# A minibinder at the strand edge of a glyoxalase-family protein

The surface covered by the binder consisted of an exposed β-strand, the face of a neighbouring helix and nearby loops. It belonged to a glyoxalase/bleomycin resistance protein/dihydroxybiphenyl dioxygenase from Paenibacillus.

Target sequence: MSFPNPMDPILGIRFVVSSSNLRESVKFYGETLGLKEVSSGSEFTRYDIGGMNLDIIPGAIKKEKQNQLAISLSDPHLVFEVDPQRYERMKWLLIREDITLLELSDLEGRNKMFFKDPDGNLNAILSG

Starting minibinder, 63 residues: SLVLRTVAEFREMGFKMTRVERRELEGRLYAFIDFENEKGKKVTLVRLISPEDFEEVERLFAQ

Predicted starting complex, target first:
């Protein structure tokens, strides 16, 4: 008898972001990005992202300052795809929060903007 | 400054500034800097900036 897929069935996927300062990360993901909190405790906060969970947990050492962009536009840890109206709204909200943005505009009108969280993790928002 | 460092990093990657603009909203100054490389890839940097740093970006753009 063979073992075709050792992890089957996968019961779900969790995304985890380690944070050096949970309060800063909660402000960023919960307030600035406006993600919906589904639960929290003293050592985590959990958000719903498109029907999946994003957990913010303590334990990170701050890698780089949030406003320092080392340019690797190919490796965001999270990419949020939203409709064009939400994309434009989020762009101006991020600008008003003094978050540095790098926006790629392709010829087909699909925009993608990159920015860092408080611990220097690269995020992106993609216009659908 | 962060903007000047980022501009330098883009130039080291082969990008050239093609447009430099500023916008003021609610007393804050924002730089909008367009870059393009030899492959035609276009990137816009958007960042809060001081007037002094913006003048420096303009000087680099005029060179």
């Amino acid at each position: 008898m063979s073992f075709p897929n050792p992890m089957d069935p996968i019961l779900g996927i969790r995304f985890v972001v380690s944070s050096s300062n949970l309060r800063e990360s909660v402000k960023f993901y919960g307030e600035t990005l406006g993600l919906k909190e589904v639960s929290s405790g003293s050592e985590f906060t959990r958000y719903d992202i498109g029907g999946m969970n994003l957990d913010i947990i303590p334990g990170a050492i701050k890698k780089e300052k949030q406003n320092q962009l080392a340019i690797s536009l190919s490796d965001p840890h999270l990419v949020f795809e939203v409709d064009p109206q939400r994309y434009e709204r989020m762009k101006w909200l991020l600008i008003r929060e003094d978050i540095t943005l790098l926006e790629l505009s392709d010829l087909e009108g699909r925009n993608k903007m990159f920015f860092k969280d408080p611990d220097g993790n690269l995020n992106a928002i993609l216009s659908g | 400054s962060l903007v000047l460092r980022t501009v330098a990093e883009f130039r080291e990657m082969g990008f050239k500034m093609t447009r430099v603009e500023r916008r003021e909203l609610e007393g804050r100054l924002y730089a909008f800097i367009d870059f393009e490389n030899e492959k035609g890839k276009k990137v816009t940097l958007v960042r809060l900036i001081s007037p002094e740093d913006f003048e420096e970006v303009e000087r680099l753009f005029a060179q």

All structures and changes in binding described here came from computation, not experiment.

In the starting model, binder strand 3 lay along the target strand, with backbone hydrogen bonds from T44 to target E103 and from V46 to target L101. Binder L25, Y30 and F32 covered the target's helical residues W92 and I95, while F10, V43 and L45 met target L102. Binder E26, R28 and R47 made polar contacts around target R96, D98 and T100. Each step made one substitution in the template, meaning the best design up to that point.

## The paired strands and a flanking loop

Step 1 checked T to N at position 44 in silico, and it looked like a downgrade. Threonine had paired its backbone with target E103, whereas the variant could not be placed reliably on the target. Asparagine favours β-structure less than threonine does and may have loosened the pairing. The starting design remained the template.

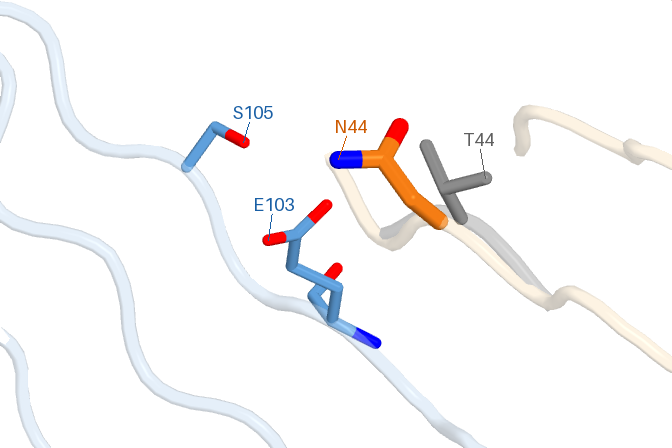
T to N at position 44 near target E103 and S105, with the variant laid onto the earlier pose, the old side chain gray, the new one orange and target residues blue. In every panel, a dashed line is a polar contact in that particular model; only those that persist from model to model count as bonds in the text.

With V to I at position 46, the binder ended up far stronger in prediction. Valine had touched target I95 and hydrogen-bonded to the backbone of L101. Isoleucine did both and also packed against L101, suggesting that its extra carbon filled spare hydrophobic space while preserving a β-branched shape suited to a strand. This variant became the template.

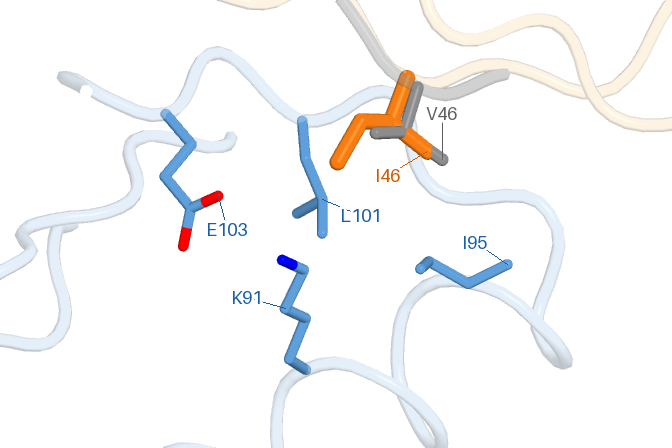
V to I at position 46, with target K91, I95, L101 and E103.

The variant with E to G at position 26 was predicted to bind about as well as the template. Glycine gave up the salt bridge to target R96 and made no lasting contact in its place. Ion pairs on loops compete with water, so this one may have contributed little. The template kept E26.

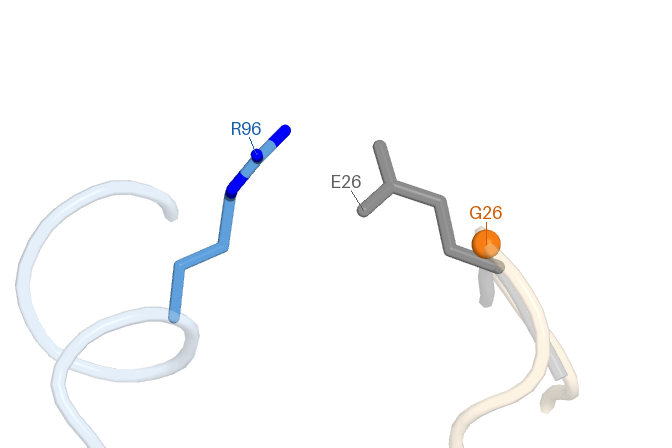
E to G at position 26, with target R96.

Checked computationally, T to R at position 44 looked like a wash and was not kept. The backbone bond to target E103 survived, as such a bond can when only the side chain changes. Elsewhere, binder E9 gained contact with target A70 and binder L2 lost contact with target N67. The long, flexible arginine was apparently accommodated without adding anything useful.

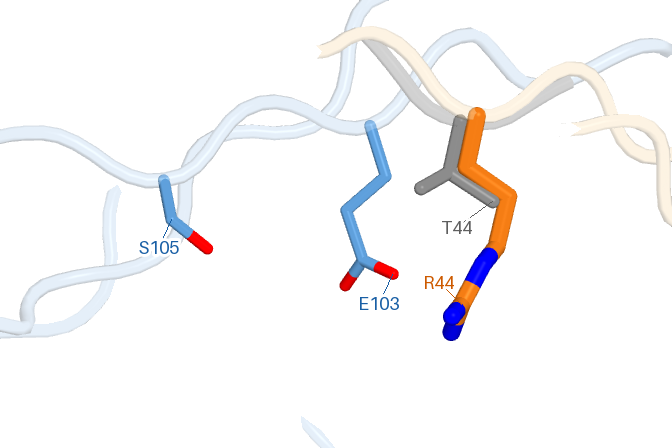
T to R at position 44, with target E103 and S105.

## The tryptophan on the target helix

Swapping R to F at position 23 left a weaker predicted binder, and R23 stayed. Both side chains rested against target W92, so the aromatic ring won no new partner. Meanwhile, binder L2 lost target N67, and binder R47 lost its hydrogen bond to the backbone of target D98. A small shift across the interface may have cost more than any ring-to-ring packing returned.

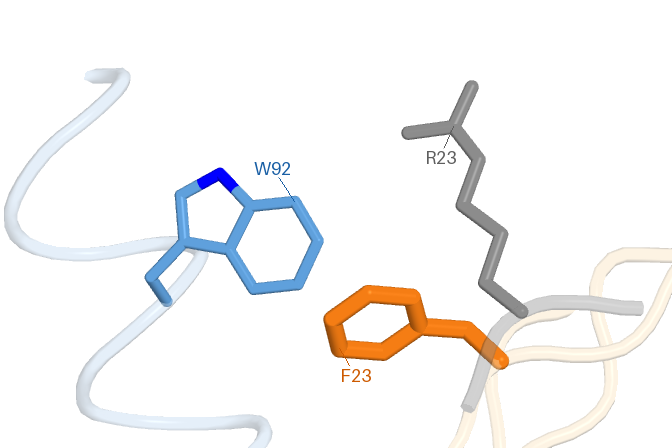
R to F at position 23, with target W92.

## The side chains of strand 3

The variant with I to K at position 46 was expected to bind far worse and was set aside. Isoleucine had nestled against target I95 and L101, but with lysine no dependable binding arrangement emerged. The likely difficulty was the cost of stripping water from a charged group to place it among hydrocarbon side chains.

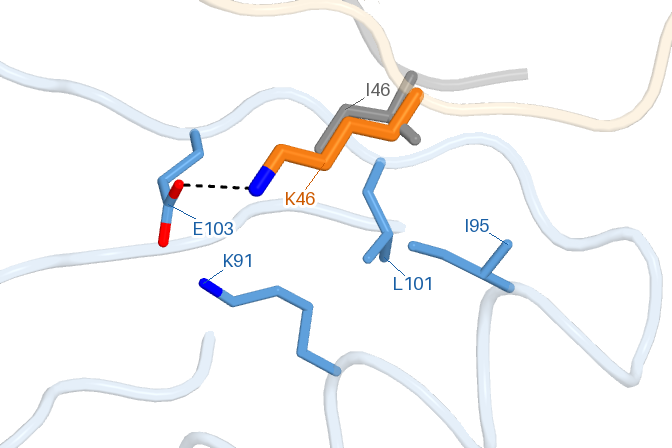
I to K at position 46, with target K91, I95, L101 and E103.

In silico, T to F at position 44 looked like a severe downgrade, and the template stood. The backbone pairing with target E103 gave way to an uncertain placement of the whole binder. Since arginine had been tolerated, length alone was an unlikely cause. A broad, rigid ring may have been harder to fit beside the target strand.

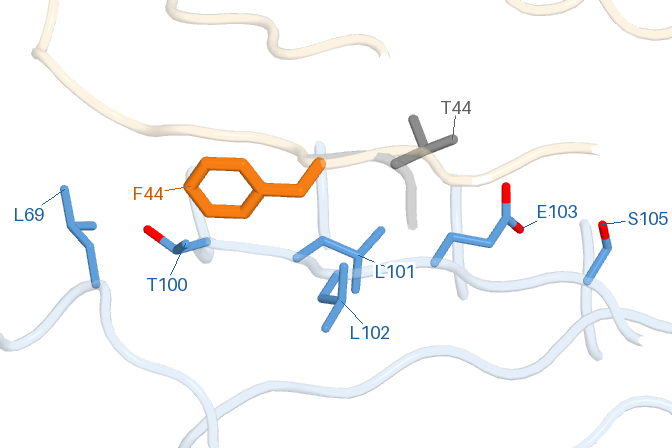
T to F at position 44, with target L69, T100 to E103, and S105.

With I to Q at position 46, the modelled binder came out weaker. Glutamine kept the backbone bond to target L101, touched K91 and hydrogen-bonded to E103, but no longer packed against I95 and L101. Binder R47 took over the salt bridge to target D98 from R28 while losing its bond to the D98 backbone. The new polar contacts apparently failed to repay the lost hydrophobic packing, and I46 was retained.

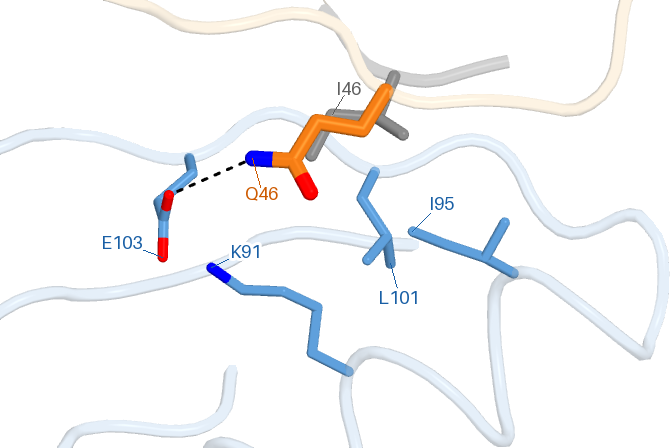
I to Q at position 46, with target K91, I95, L101 and E103.

The variant with T to Y at position 44 was computed to bind far worse and was dropped. Where threonine had paired with target E103, tyrosine yielded no trustworthy model of the complex. Its likeness to phenylalanine pointed to the ring as the problem, although no particular clash could be established.

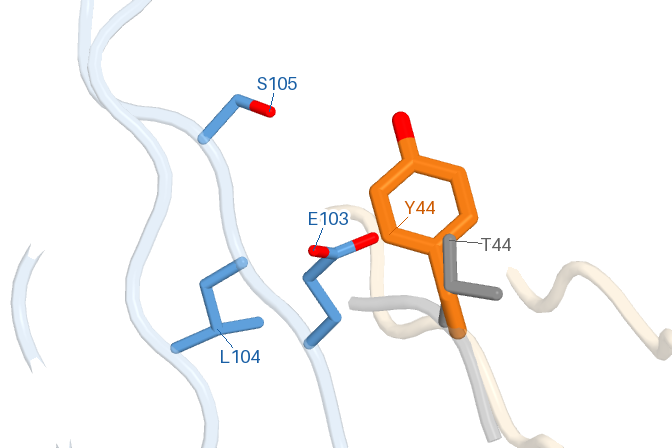
T to Y at position 44, with target E103, L104 and S105.

Step 10 checked L to A at position 45, which looked like a large predicted loss. Leucine had packed against target L102, whereas alanine only grazed L101 and L102. Side chains alternate between the faces of a strand, so this position served a different patch from position 46, one that a methyl group was probably too small to cover. L45 stayed.

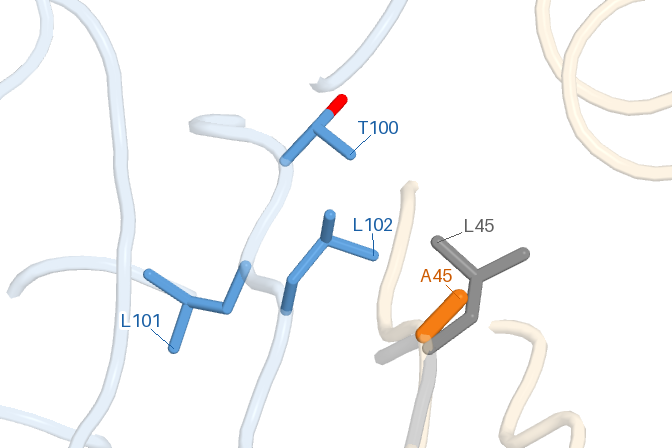
L to A at position 45, with target T100, L101 and L102.

## Helix 1 and strand 2 of the binder

Swapping L to I at position 2 gave a stronger binder in prediction. Leucine had lain against target N67, while isoleucine merely brushed T100, and binder R47 gained packing against target D98. These contacts did not clearly explain the gain, though the binder may have settled a little differently. I2 joined I46 in the template.

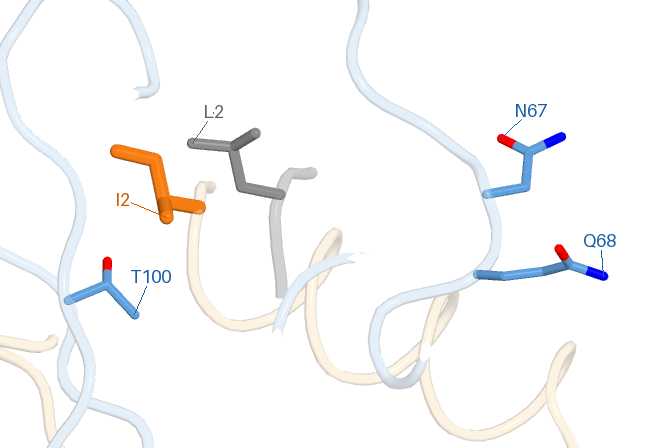
L to I at position 2, with target N67, Q68 and T100.

The variant with Y to V at position 30 was predicted to bind better. Valine preserved tyrosine's contact with target I95. In addition, binder L25 now reached target I95 and R96, and binder L48 also reached I95. Removing the bulky ring seemed to let these neighbours close around the target helix, and V30 was carried forward.

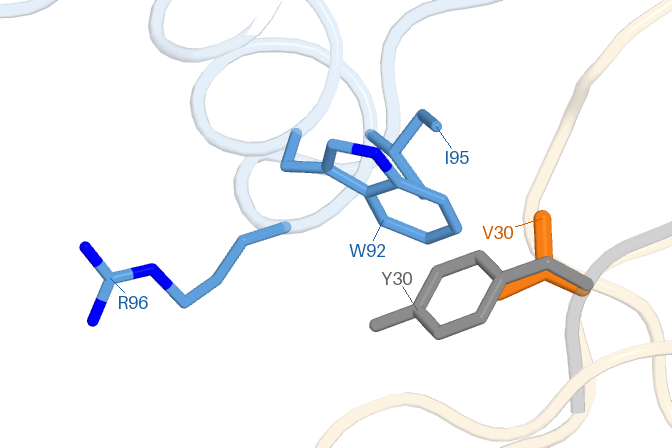
Y to V at position 30, with target W92, I95 and R96.

## Along the target strand and its adjoining loop

Examined in silico, R to Y at position 47 looked like a major downgrade. In the template, arginine packed against target D98 and T100, formed a salt bridge with D98, and hydrogen-bonded to both T100 and the D98 backbone. With tyrosine, the binder adopted a different pose in which this residue touched and hydrogen-bonded to target E103. Arginine's charge and hydrogen-bond donors had probably helped hold the binder in place, and R47 was kept.

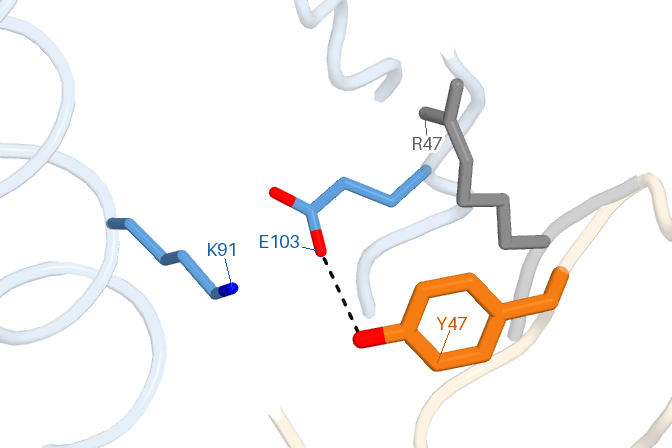
R to Y at position 47, with target K91 and E103 and the old binder laid onto the new pose.

With L to V at position 45, predicted binding ended up much like that of the template, which kept leucine. Valine traded packing on target L102 for glancing contact with T100 and L101. Binder V30 gained target W92, while binder R47 lost its bond to the target D98 backbone. The contacts alone did not explain why valine was tolerated when alanine was not, but its greater bulk and preference for strands may have helped.

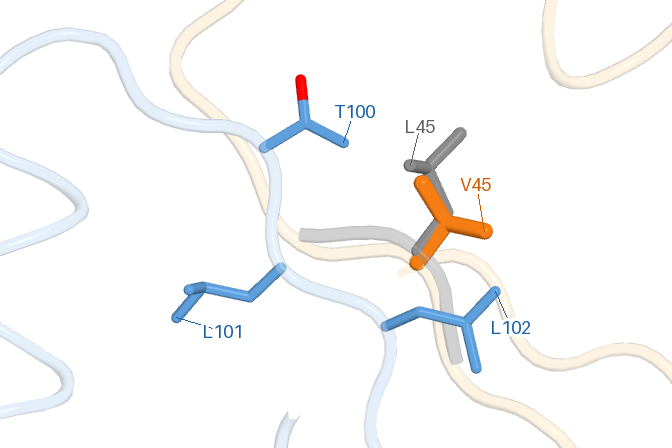
L to V at position 45, with target T100, L101 and L102.

The variant with T to I at position 44 was expected to bind about equally well and was not adopted. The backbone bond to target E103 persisted. Isoleucine shares threonine's β-branching but lacks its hydroxyl group, which therefore seemed dispensable.

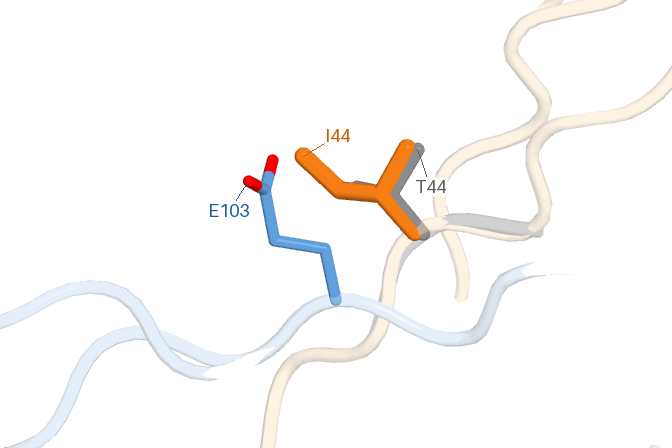
T to I at position 44, with target E103.

## The rim and centre of the interface

Step 16 checked E to H at position 9, and the prediction was essentially unchanged. Glutamate had touched target Q68, and histidine touched A70 instead. One peripheral contact appeared to replace another of similar worth, and E9 remained.

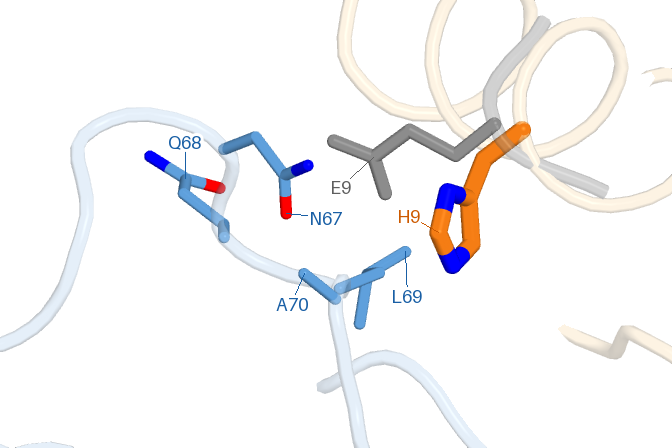
E to H at position 9, with target N67, Q68, L69 and A70.

Swapping I to E at position 46 left a far weaker computed binder, and the template was unchanged. Isoleucine had packed against target I95 and paired with the L101 backbone, whereas the glutamate variant had no well-defined placement. Charges of both signs had now fared very poorly here, and neutral glutamine less poorly, as would be expected of a hydrophobic site.

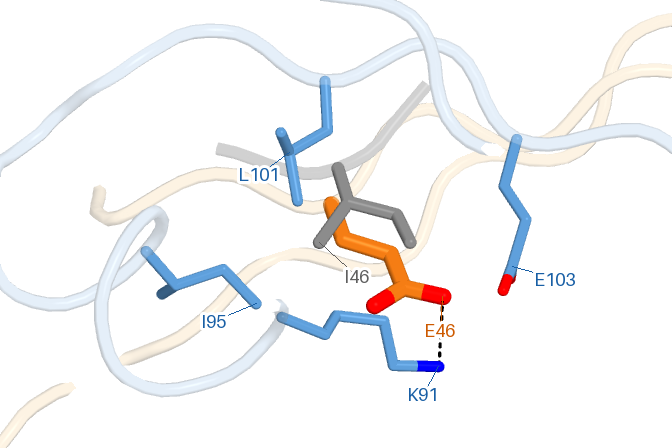
I to E at position 46, with target K91, I95, L101 and E103.

## The interface as a whole

The best design was the template from step 12, combining V to I at position 46, L to I at position 2 and Y to V at position 30. It was predicted to bind far better than the starting design, and its interface was modelled with confidence.

Final sequence: SIVLRTVAEFREMGFKMTRVERRELEGRLVAFIDFENEKGKKVTLIRLISPEDFEEVERLFAQ

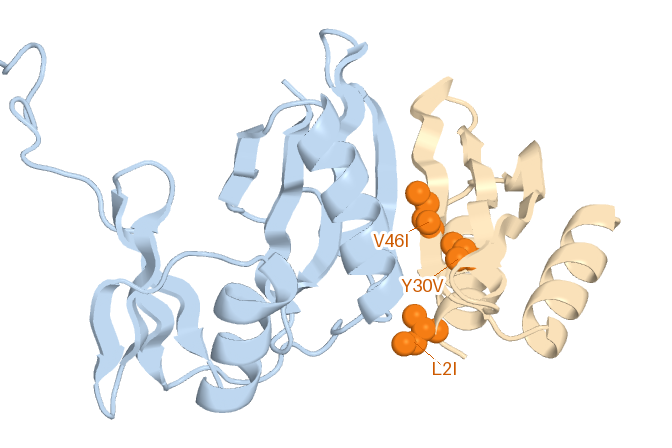
The whole final complex, with the target pale blue, the binder pale orange and the side chains that differ from the start as orange spheres.

The predictions favoured a binder strand paired with the backbone of target L101 and E103, with positions 45 to 47 carrying the interface. Position 46 did best with isoleucine against target I95. Position 45 called for an aliphatic side chain larger than alanine, either leucine or valine, and position 47 favoured arginine directed at target D98 and T100. Position 44 bonded through its backbone and accepted threonine, isoleucine or arginine.

Around this strand, the models preferred a compact valine at position 30 and, for less evident reasons, isoleucine at position 2, while the substitutions tried at positions 9 and 26 mattered little. They argued against charged or polar side chains at 46, asparagine or aromatic rings at 44, alanine at 45, tyrosine at 47 and phenylalanine at 23.